Mutating an antibody Fv against an AraC-type domain

The binder covers a surface of strands and adjoining loops on an AraC-type arabinose-binding/dimerisation domain-containing protein from Bacillales. This surface mixes charged side chains, exposed backbone and small nonpolar spots.

Target sequence: METKETPNVLDEKVKNSAAVLQMANAKVMNIQLRKGESIPEHHADAEVVIVVRKGRVQFTSEGETLEATPENVLHLAPMEKHQLLAAEDSDLLVFQIKA

Starting heavy and light chains: VH: QVQLQQSGADLVRPGASVKLSCTASGFPLTFDEIHWVKQRPEQGLEWIGRINPRTGETKYAPKFQDKATLTADTSSNTAYLQLSSLTSEDTAVYYCGRGFHLDSWGQGTTLTVSS VL: DIVMTQSQKLMSTSVGDRVSITCKASQIVKYNVAWYQQKPGQSPKPLIYLASSRNTGVPDRFTGSGSGTDFTLTINNVQSDDLADYFCLQFYSRPYTFGAGTKLELK

Here is the predicted structure of the unmutated complex.
Amino acid sequence: METKETPNVLDEKVKNSAAVLQMANAKVMNIQLRKGESIPEHHADAEVVIVVRKGRVQFTSEGETLEATPENVLHLAPMEKHQLLAAEDSDLLVFQIKA
Amino acid sequence: QVQLQQSGADLVRPGASVKLSCTASGFPLTFDEIHWVKQRPEQGLEWIGRINPRTGETKYAPKFQDKATLTADTSSNTAYLQLSSLTSEDTAVYYCGRGFHLDSWGQGTTLTVSS
Amino acid sequence: DIVMTQSQKLMSTSVGDRVSITCKASQIVKYNVAWYQQKPGQSPKPLIYLASSRNTGVPDRFTGSGSGTDFTLTINNVQSDDLADYFCLQFYSRPYTFGAGTKLELK
Repeated sequence: METKETPNVLDEKVKNSAAVLQMANAKVMNIQLRKGESIPEHHADAEVVIVVRKGRVQFTSEGETLEATPENVLHLAPMEKHQLLAAEDSDLLVFQIKA
Repeated sequence: QVQLQQSGADLVRPGASVKLSCTASGFPLTFDEIHWVKQRPEQGLEWIGRINPRTGETKYAPKFQDKATLTADTSSNTAYLQLSSLTSEDTAVYYCGRGFHLDSWGQGTTLTVSS
Repeated sequence: DIVMTQSQKLMSTSVGDRVSITCKASQIVKYNVAWYQQKPGQSPKPLIYLASSRNTGVPDRFTGSGSGTDFTLTINNVQSDDLADYFCLQFYSRPYTFGAGTKLELK
């Protein structure tokens, strides 16, 4: 078993994306965004699960906007386009899972 | 220092096309979306559309779908707005802006369409 | 399209006053509203994003409030340098739309 460090870097950067873990059928990313920062529309060829460790992020897909928070879990289907806008300084774990 | 530098004022004839430029400095163009806005005194500010320079993907306001074409050249760090079939209604100041809530604006390009 | 209505086209004030400029959305836009200041011959200057957060370098006498459909930009202790046009923007749903503006002038 192993651990991977994901230190908060938002004192130095306005946004950061880093690979955390790579497995045979899954990839774990860490995304950190200062309030007001965004990631433009994109997609992944995988099931995407979002877990927010801190903050609040608007996800918009096909005209629908939902908030990802520490109190929920967001799922995106393969090839589903989405964009992110941080409503607060935020820290997300992104799980990209292939079938 | 984040800056958006736009091309200079232009005077063109009806029916022509024009290509306006917006060059980023202090950040790579691929870091954020680039949006374009039209301003006329009586019609105020109108959102034309946006481009994701990393992918080339565009979205347009319906009013501008057949008027405007957005492109980006990441090697020159420059976004472009092309306007076709120009009429007097296209006489305006055009701005580029960075990010979802336009947190940085270019200085504007005045376009005059006159016979 | 979401219509952003600034019901006051022109507001007269005096230096030192407190002024509130309103913006109403025709549909819920949550907190996805920004405010801009524009002086003649200049590009819009960002003031407020996400309804209430000040952009870098904006004095704290500028405050934004509201969510859903009703939004307010408040200027405390108005200075002569604050005499300008003020626009709201919704960036919740495409196409993005601006208010028609409120001009702030001296009495």

Numbering runs sequentially along each chain. Every structure and binding outcome here is a prediction from a modelled interface, not a measurement. Each round is compared with the current lead, initially the starting design, and its mutations carry forward only if it takes the lead.

Q: If we introduce heavy K59Y + H101L, should we expect the binder to improve?

A: No, expect a large decline. Heavy K59 in CDR-H2 forms a salt bridge with target E41, and heavy H101 in CDR-H3 hydrogen-bonds to the target G36 backbone. Tyrosine lacks the charge and leucine the polar atoms, but the variant cannot be placed reliably, so the cause is uncertain.

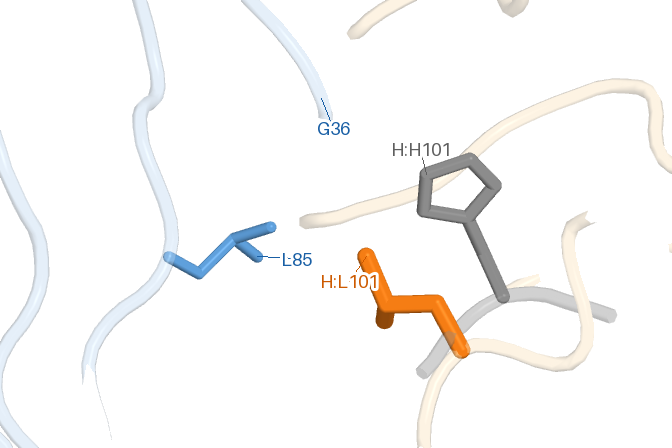
Heavy H101L beside target G36 and L85, with the old side chain gray, the new one orange and target residues blue. Dashes in these pictures mark polar contacts in a single prediction; the text follows the consensus of the predictions, so the two can differ.

Q: Is heavy E57D + F100H likely to make the binder stickier?

A: No, likely unchanged. In CDR-H2, the shorter heavy D57 loses the salt bridge to target K81 yet stays near the like-charged E41. In CDR-H3, histidine gives up phenylalanine's packing on target P40 and L85 but hydrogen-bonds to S38 and Q83. Gains and losses may cancel.

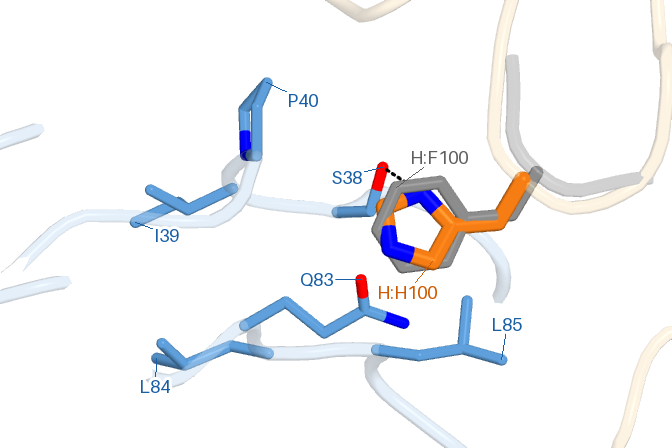
Heavy F100H with target S38, P40, Q83 and L85.

Q: What is the binding outcome of heavy F100Q + D103N + light Y49F + S53E?

A: Improved binding is predicted, and this becomes the current lead. Heavy Q100 trades some packing for hydrogen bonds to target S38, Q83 and the L84 backbone. Heavy N103 removes a negative charge near target E37 and bonds to the G36 backbone. Light F49, a framework residue, extends its packing from target K35 and G36 to L85 and A87. In CDR-L2, light E53 replaces a hydrogen bond to target K35 with salt bridges to K35 and R56. Better charge matching plausibly helps, though no mutation is tested alone.

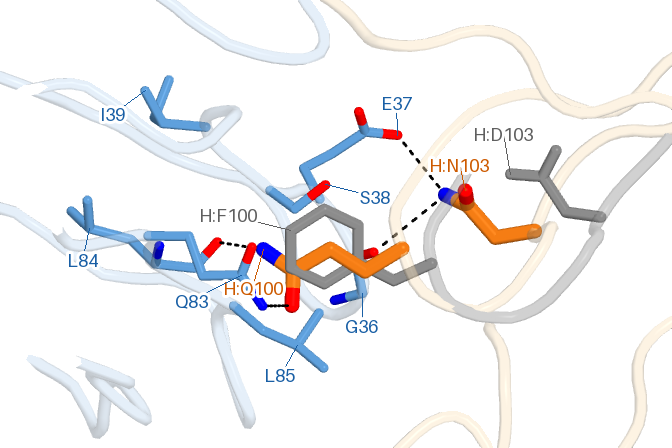
Heavy F100Q + D103N with target G36, E37, S38, Q83 and L84.

Q: What does heavy D32N + G99S + light F49T + Y92V do to affinity?

A: It sharply reduces predicted affinity. Heavy N32 in CDR-H1 keeps only a hydrogen bond where aspartate has a salt bridge to target K15. Light T49 loses the ring's packing on target K35, G36, L85 and A87, probably because it is too small. These are the likelier causes, since heavy 99 and light 92 only graze the target before and after.

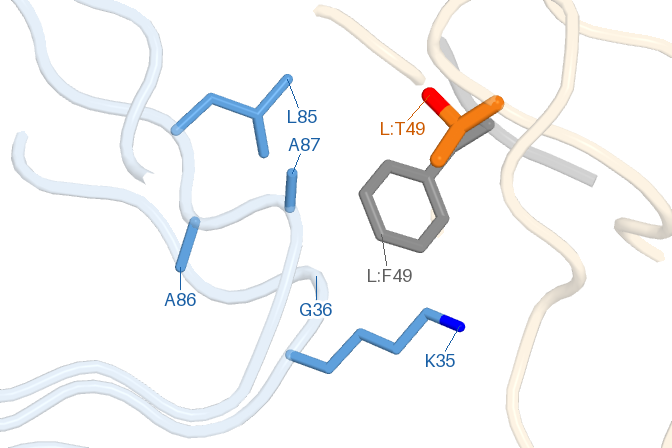
Light F49T with target K35, G36, L85 and A87.

Q: With heavy F31M + N52Q, should we expect an improvement?

A: Yes, improvement is expected, and the variant takes the lead. Heavy M31 in CDR-H1 keeps the backbone hydrogen bond to target K15 and packing on K15 and N16, while releasing S17 and I39. Heavy N52 in CDR-H2 only brushes the target, whereas the longer glutamine packs on target P40 and bonds to the E41 backbone. That reach may help, but the pair shares the credit.

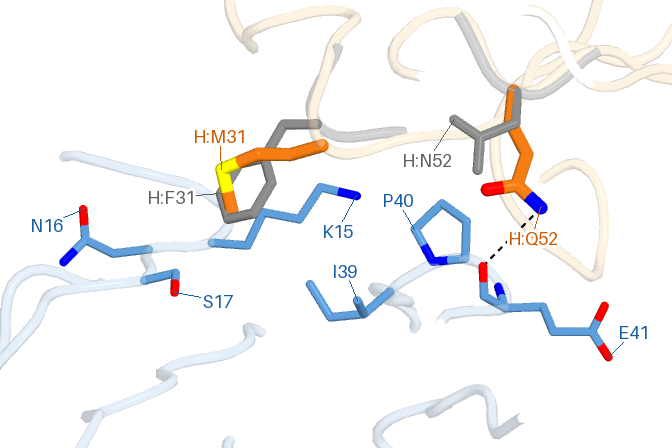
Heavy F31M + N52Q with target K15, N16, P40 and E41.

Q: Is heavy E33Y + Q100V + H101D + N103R likely to make the binder stickier?

A: No, likely about the same. Heavy Y33 in CDR-H1 still rests on target P40 and adds a bond to the E41 backbone, while heavy R103 forms a salt bridge with target E37. Perhaps offsetting this, heavy V100 and D101 lose hydrogen bonds to the target L84 and G36 backbones, respectively, and light E53 loses its bridge to target K35.

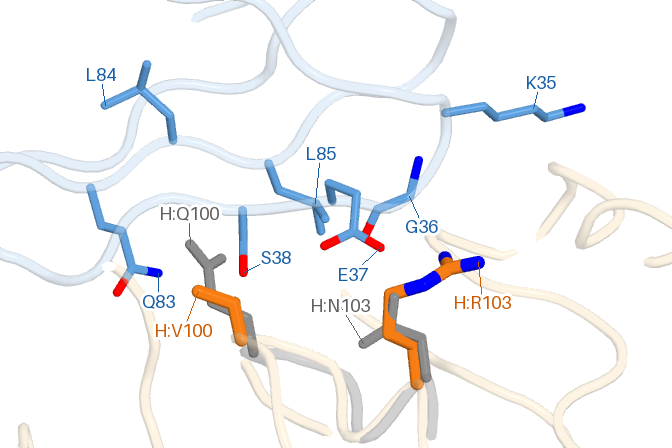
Heavy Q100V + N103R with target G36, E37, S38, Q83 and L84.

Q: How does binding fare with heavy Q100M + light F49Y?

A: Impaired binding is predicted. Methionine adds packing on target L85 but lacks the amide to bond with the L84 backbone. Light Y49 gains hydrogen bonds to the target G36 and A86 backbones, yet stops packing on A87, and light N32 loses its bond to target Q58. New hydrogen bonds need not repay the cost of taking a hydroxyl out of water.

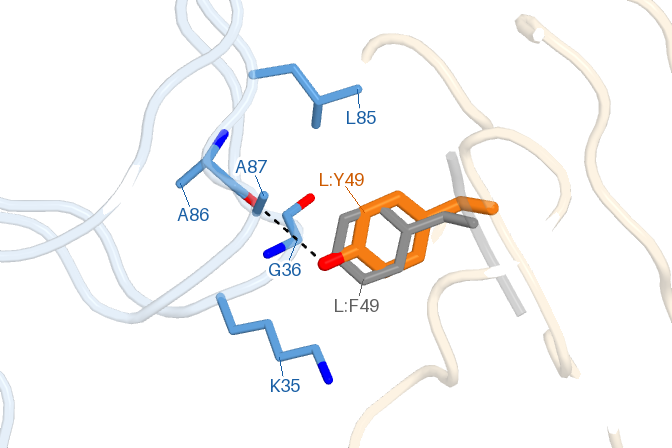
Light F49Y with target G36, L85, A86 and A87.

Q: What do heavy T30A + light Y31N do to affinity?

A: They leave predicted affinity essentially alone. Heavy 30 in CDR-H1 has no lasting target contact as either residue. Light 31 in CDR-L1 only skims target Q58 as tyrosine or asparagine, so the ring seems dispensable in the current lead.

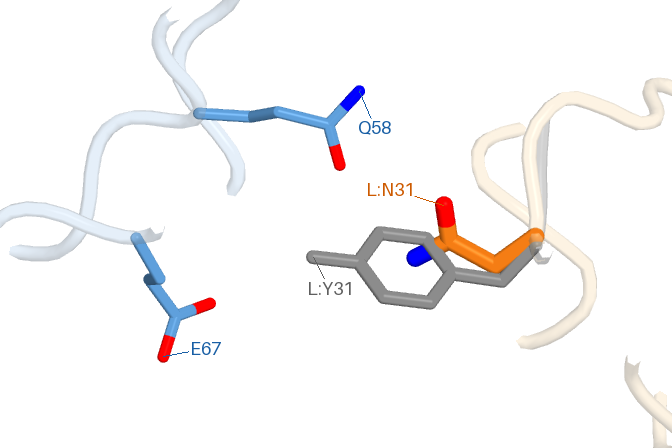
Light Y31N with target Q58 and E67.

Q: If we introduce heavy E33N + R98N + light L50M + Y92L, should the binder improve?

A: No, expect a decline. Heavy R98 in CDR-H3 forms a salt bridge with target E37, which the short, neutral asparagine hardly reaches; this is a plausible cause. Light M50 in CDR-L2 keeps target L85 but exchanges A87 for Q58. Heavy N33 still packs on target P40, and light L92 in CDR-L3 loses a faint contact with target G63.

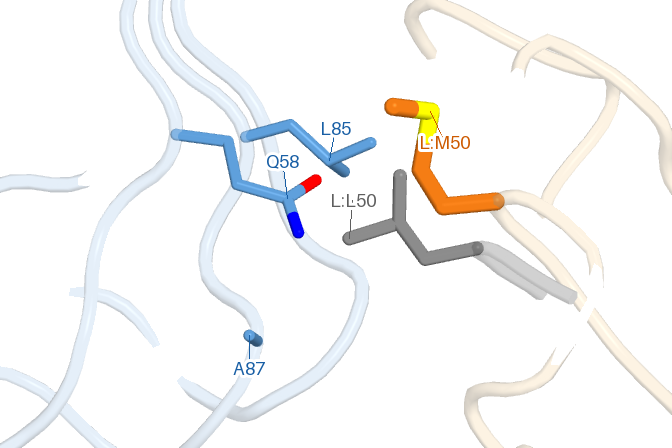
Light L50M with target Q58, L85 and A87.

Q: Is heavy M31E + light Y31N + F49Y + E53V likely to make the binder stickier?

A: No, likely less sticky. Heavy E31 keeps its backbone bond to target K15 but loses methionine's packing. Light V53, being uncharged, forfeits the salt bridges to target K35 and R56. These losses seem to outweigh the hydrogen bonds from light N31 to target Q58 and from light Y49 to the target G36 and A86 backbones.

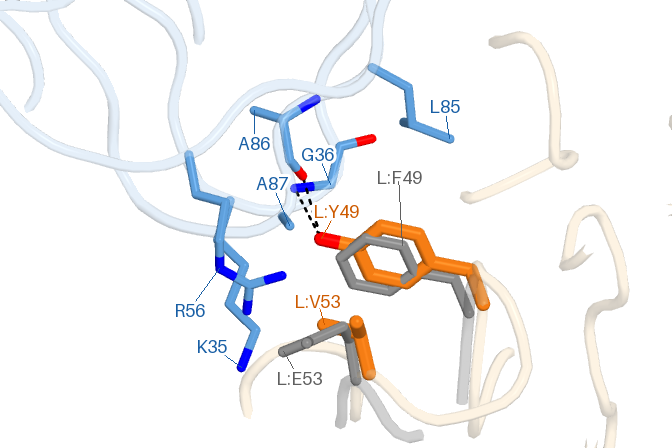
Light F49Y + E53V with target K35, G36, R56 and A86.

Q: What is the binding outcome of heavy R54G + H101Y + light Y31T + F49Y?

A: The prediction is impaired binding. Heavy Y101 packs on target G36 and L85 but loses histidine's bond to the G36 backbone, which light Y49 again engages. Heavy G54 and light T31 shed only marginal contacts with target H42 and Q58. Each return to light Y49 accompanies a decline, suggesting phenylalanine fits better, though other mutations are always present.

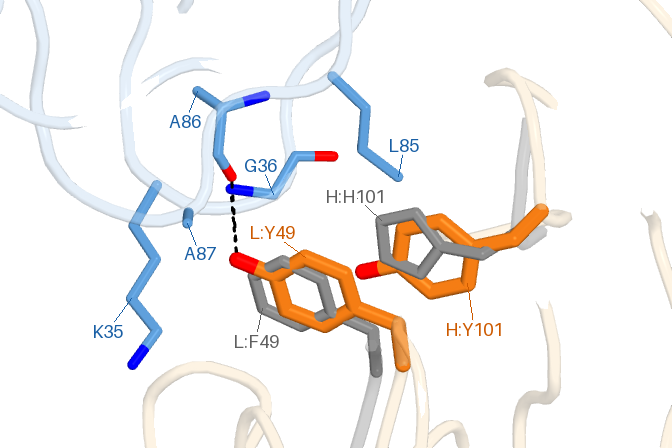
Light F49Y + heavy H101Y with target G36, L85 and A86.

Q: What happens to affinity with heavy F27V + E33K + R54K + light Y31H?

A: Predicted affinity stays about level. Heavy V27 in CDR-H1 goes from brushing target V14 to packing on V14 and K15, while heavy D32 stops packing on K15. Heavy K33 keeps target P40 and adds a hydrogen bond to Q83, so a charge reversal appears tolerable there. Heavy K54 and light H31 lose only glancing contacts.

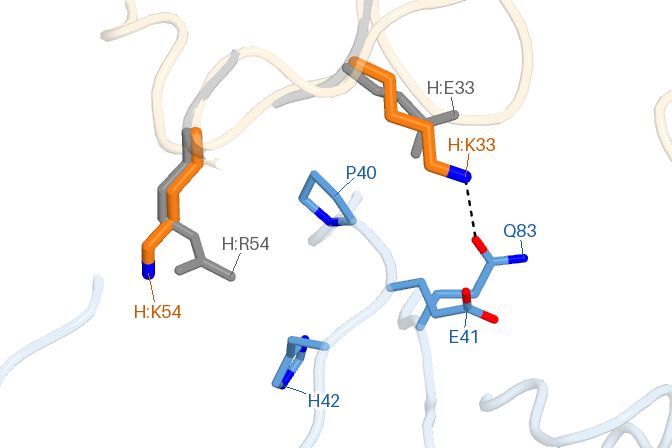
Heavy E33K + R54K with target P40, H42 and Q83.

Q: Should we expect heavy R98Y + light R54E to improve the binder?

A: No, expect a steep decline. Heavy Y98 hydrogen-bonds to target K15 and E37, but the salt bridge to E37 disappears, and heavy V2, M31 and D32 lose packing along target V14 to N16. Light 54 keeps its backbone bond to target K35. Losing heavy R98 is the likelier cause, although the light-chain charge reversal may contribute.

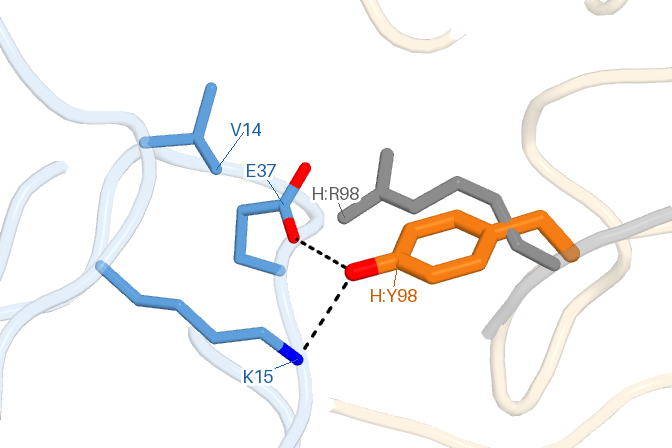
Heavy R98Y with target V14, K15 and E37.

Q: Is heavy H101A + L102I + light Y31N + Y92F likely to make the binder stickier?

A: Yes, likely stickier, and this becomes the current lead. Light N31 hydrogen-bonds to target Q58, and light K30 gains a bond to the target G63 backbone. Yet heavy A101 gives up target G36 and hardly touches L85, heavy 102 stays clear of the target, and light 92 still only grazes target G63. Since light Y31N brings no gain when paired with heavy T30A, the contacts do not fully explain this result.

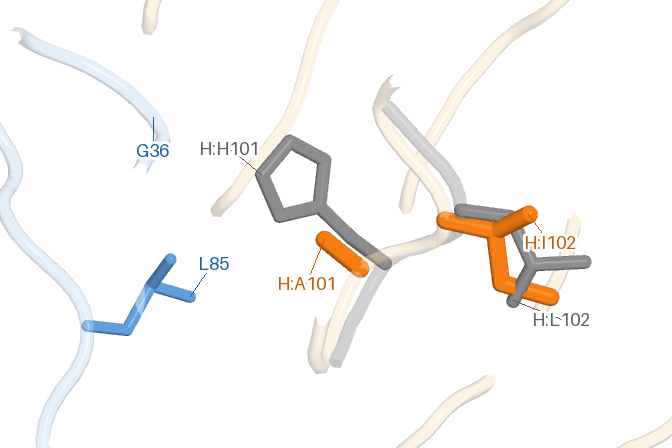
Heavy H101A + L102I with target G36 and L85.

Q: How does binding fare with heavy E33Y + R98Y + Q100Y + A101E?

A: Severely impaired binding is predicted, with no dependable placement on the target. In the current lead, heavy E33 rests on target P40, heavy R98 pairs with target E37, heavy Q100 bonds to target S38, Q83 and L84, and heavy A101 skims target L85. Losing the arginine's charge and crowding the interface with larger side chains are possible causes.

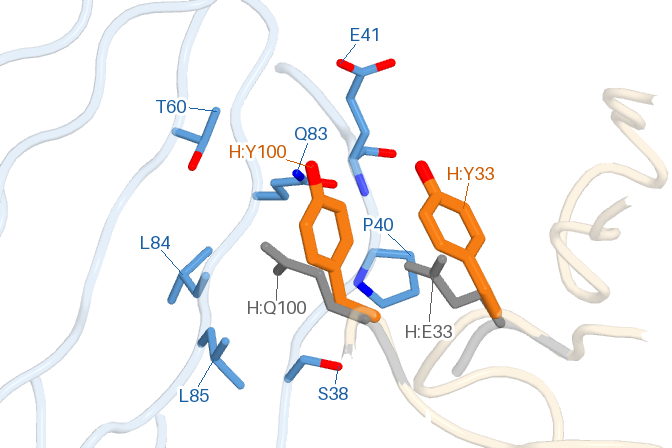
Heavy Q100Y + E33Y laid onto the earlier design's pose, with target S38, P40, Q83 and L84.

The best design overall carries heavy F31M + N52Q + F100Q + H101A + L102I + D103N and light Y31N + Y49F + S53E + Y92F. It is predicted to bind far better than the start, with a confidently modelled interface.

Final sequences: VH: QVQLQQSGADLVRPGASVKLSCTASGFPLTMDEIHWVKQRPEQGLEWIGRIQPRTGETKYAPKFQDKATLTADTSSNTAYLQLSSLTSEDTAVYYCGRGQAINSWGQGTTLTVSS VL: DIVMTQSQKLMSTSVGDRVSITCKASQIVKNNVAWYQQKPGQSPKPLIFLASERNTGVPDRFTGSGSGTDFTLTINNVQSDDLADYFCLQFFSRPYTFGAGTKLELK

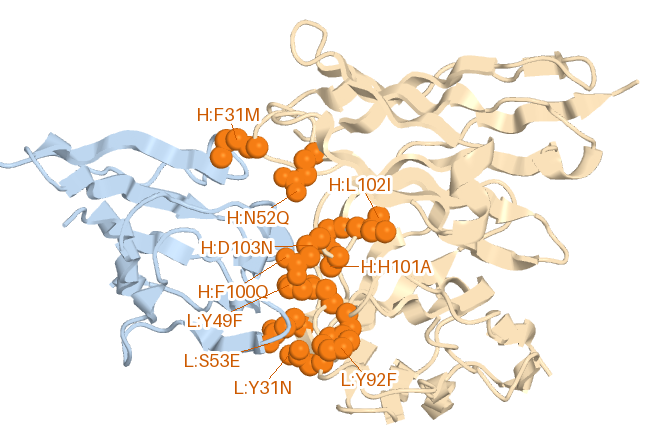
The whole final complex, target pale blue and binder pale orange, with side chains that differ from the start as orange spheres.

The predictions favor matched charges: heavy R98 against target E37, heavy D32 against target K15, and light E53 near target R56. They favor amides at heavy 100 for target Q83 and the L84 backbone, heavy 103 for the target G36 backbone, and light 31 and 32 for target Q58. For packing, they favor light F49 and L50 over target L85 and A87, heavy M31 along target K15 and N16, and heavy Q52 on target P40.

They weigh against replacing heavy R98, putting threonine or tyrosine at light 49, removing the charges at heavy 32 or light 53, and using leucine, tyrosine or glutamate at heavy 101, where alanine suffices. Because mutations always come in groups, each preference is an inference.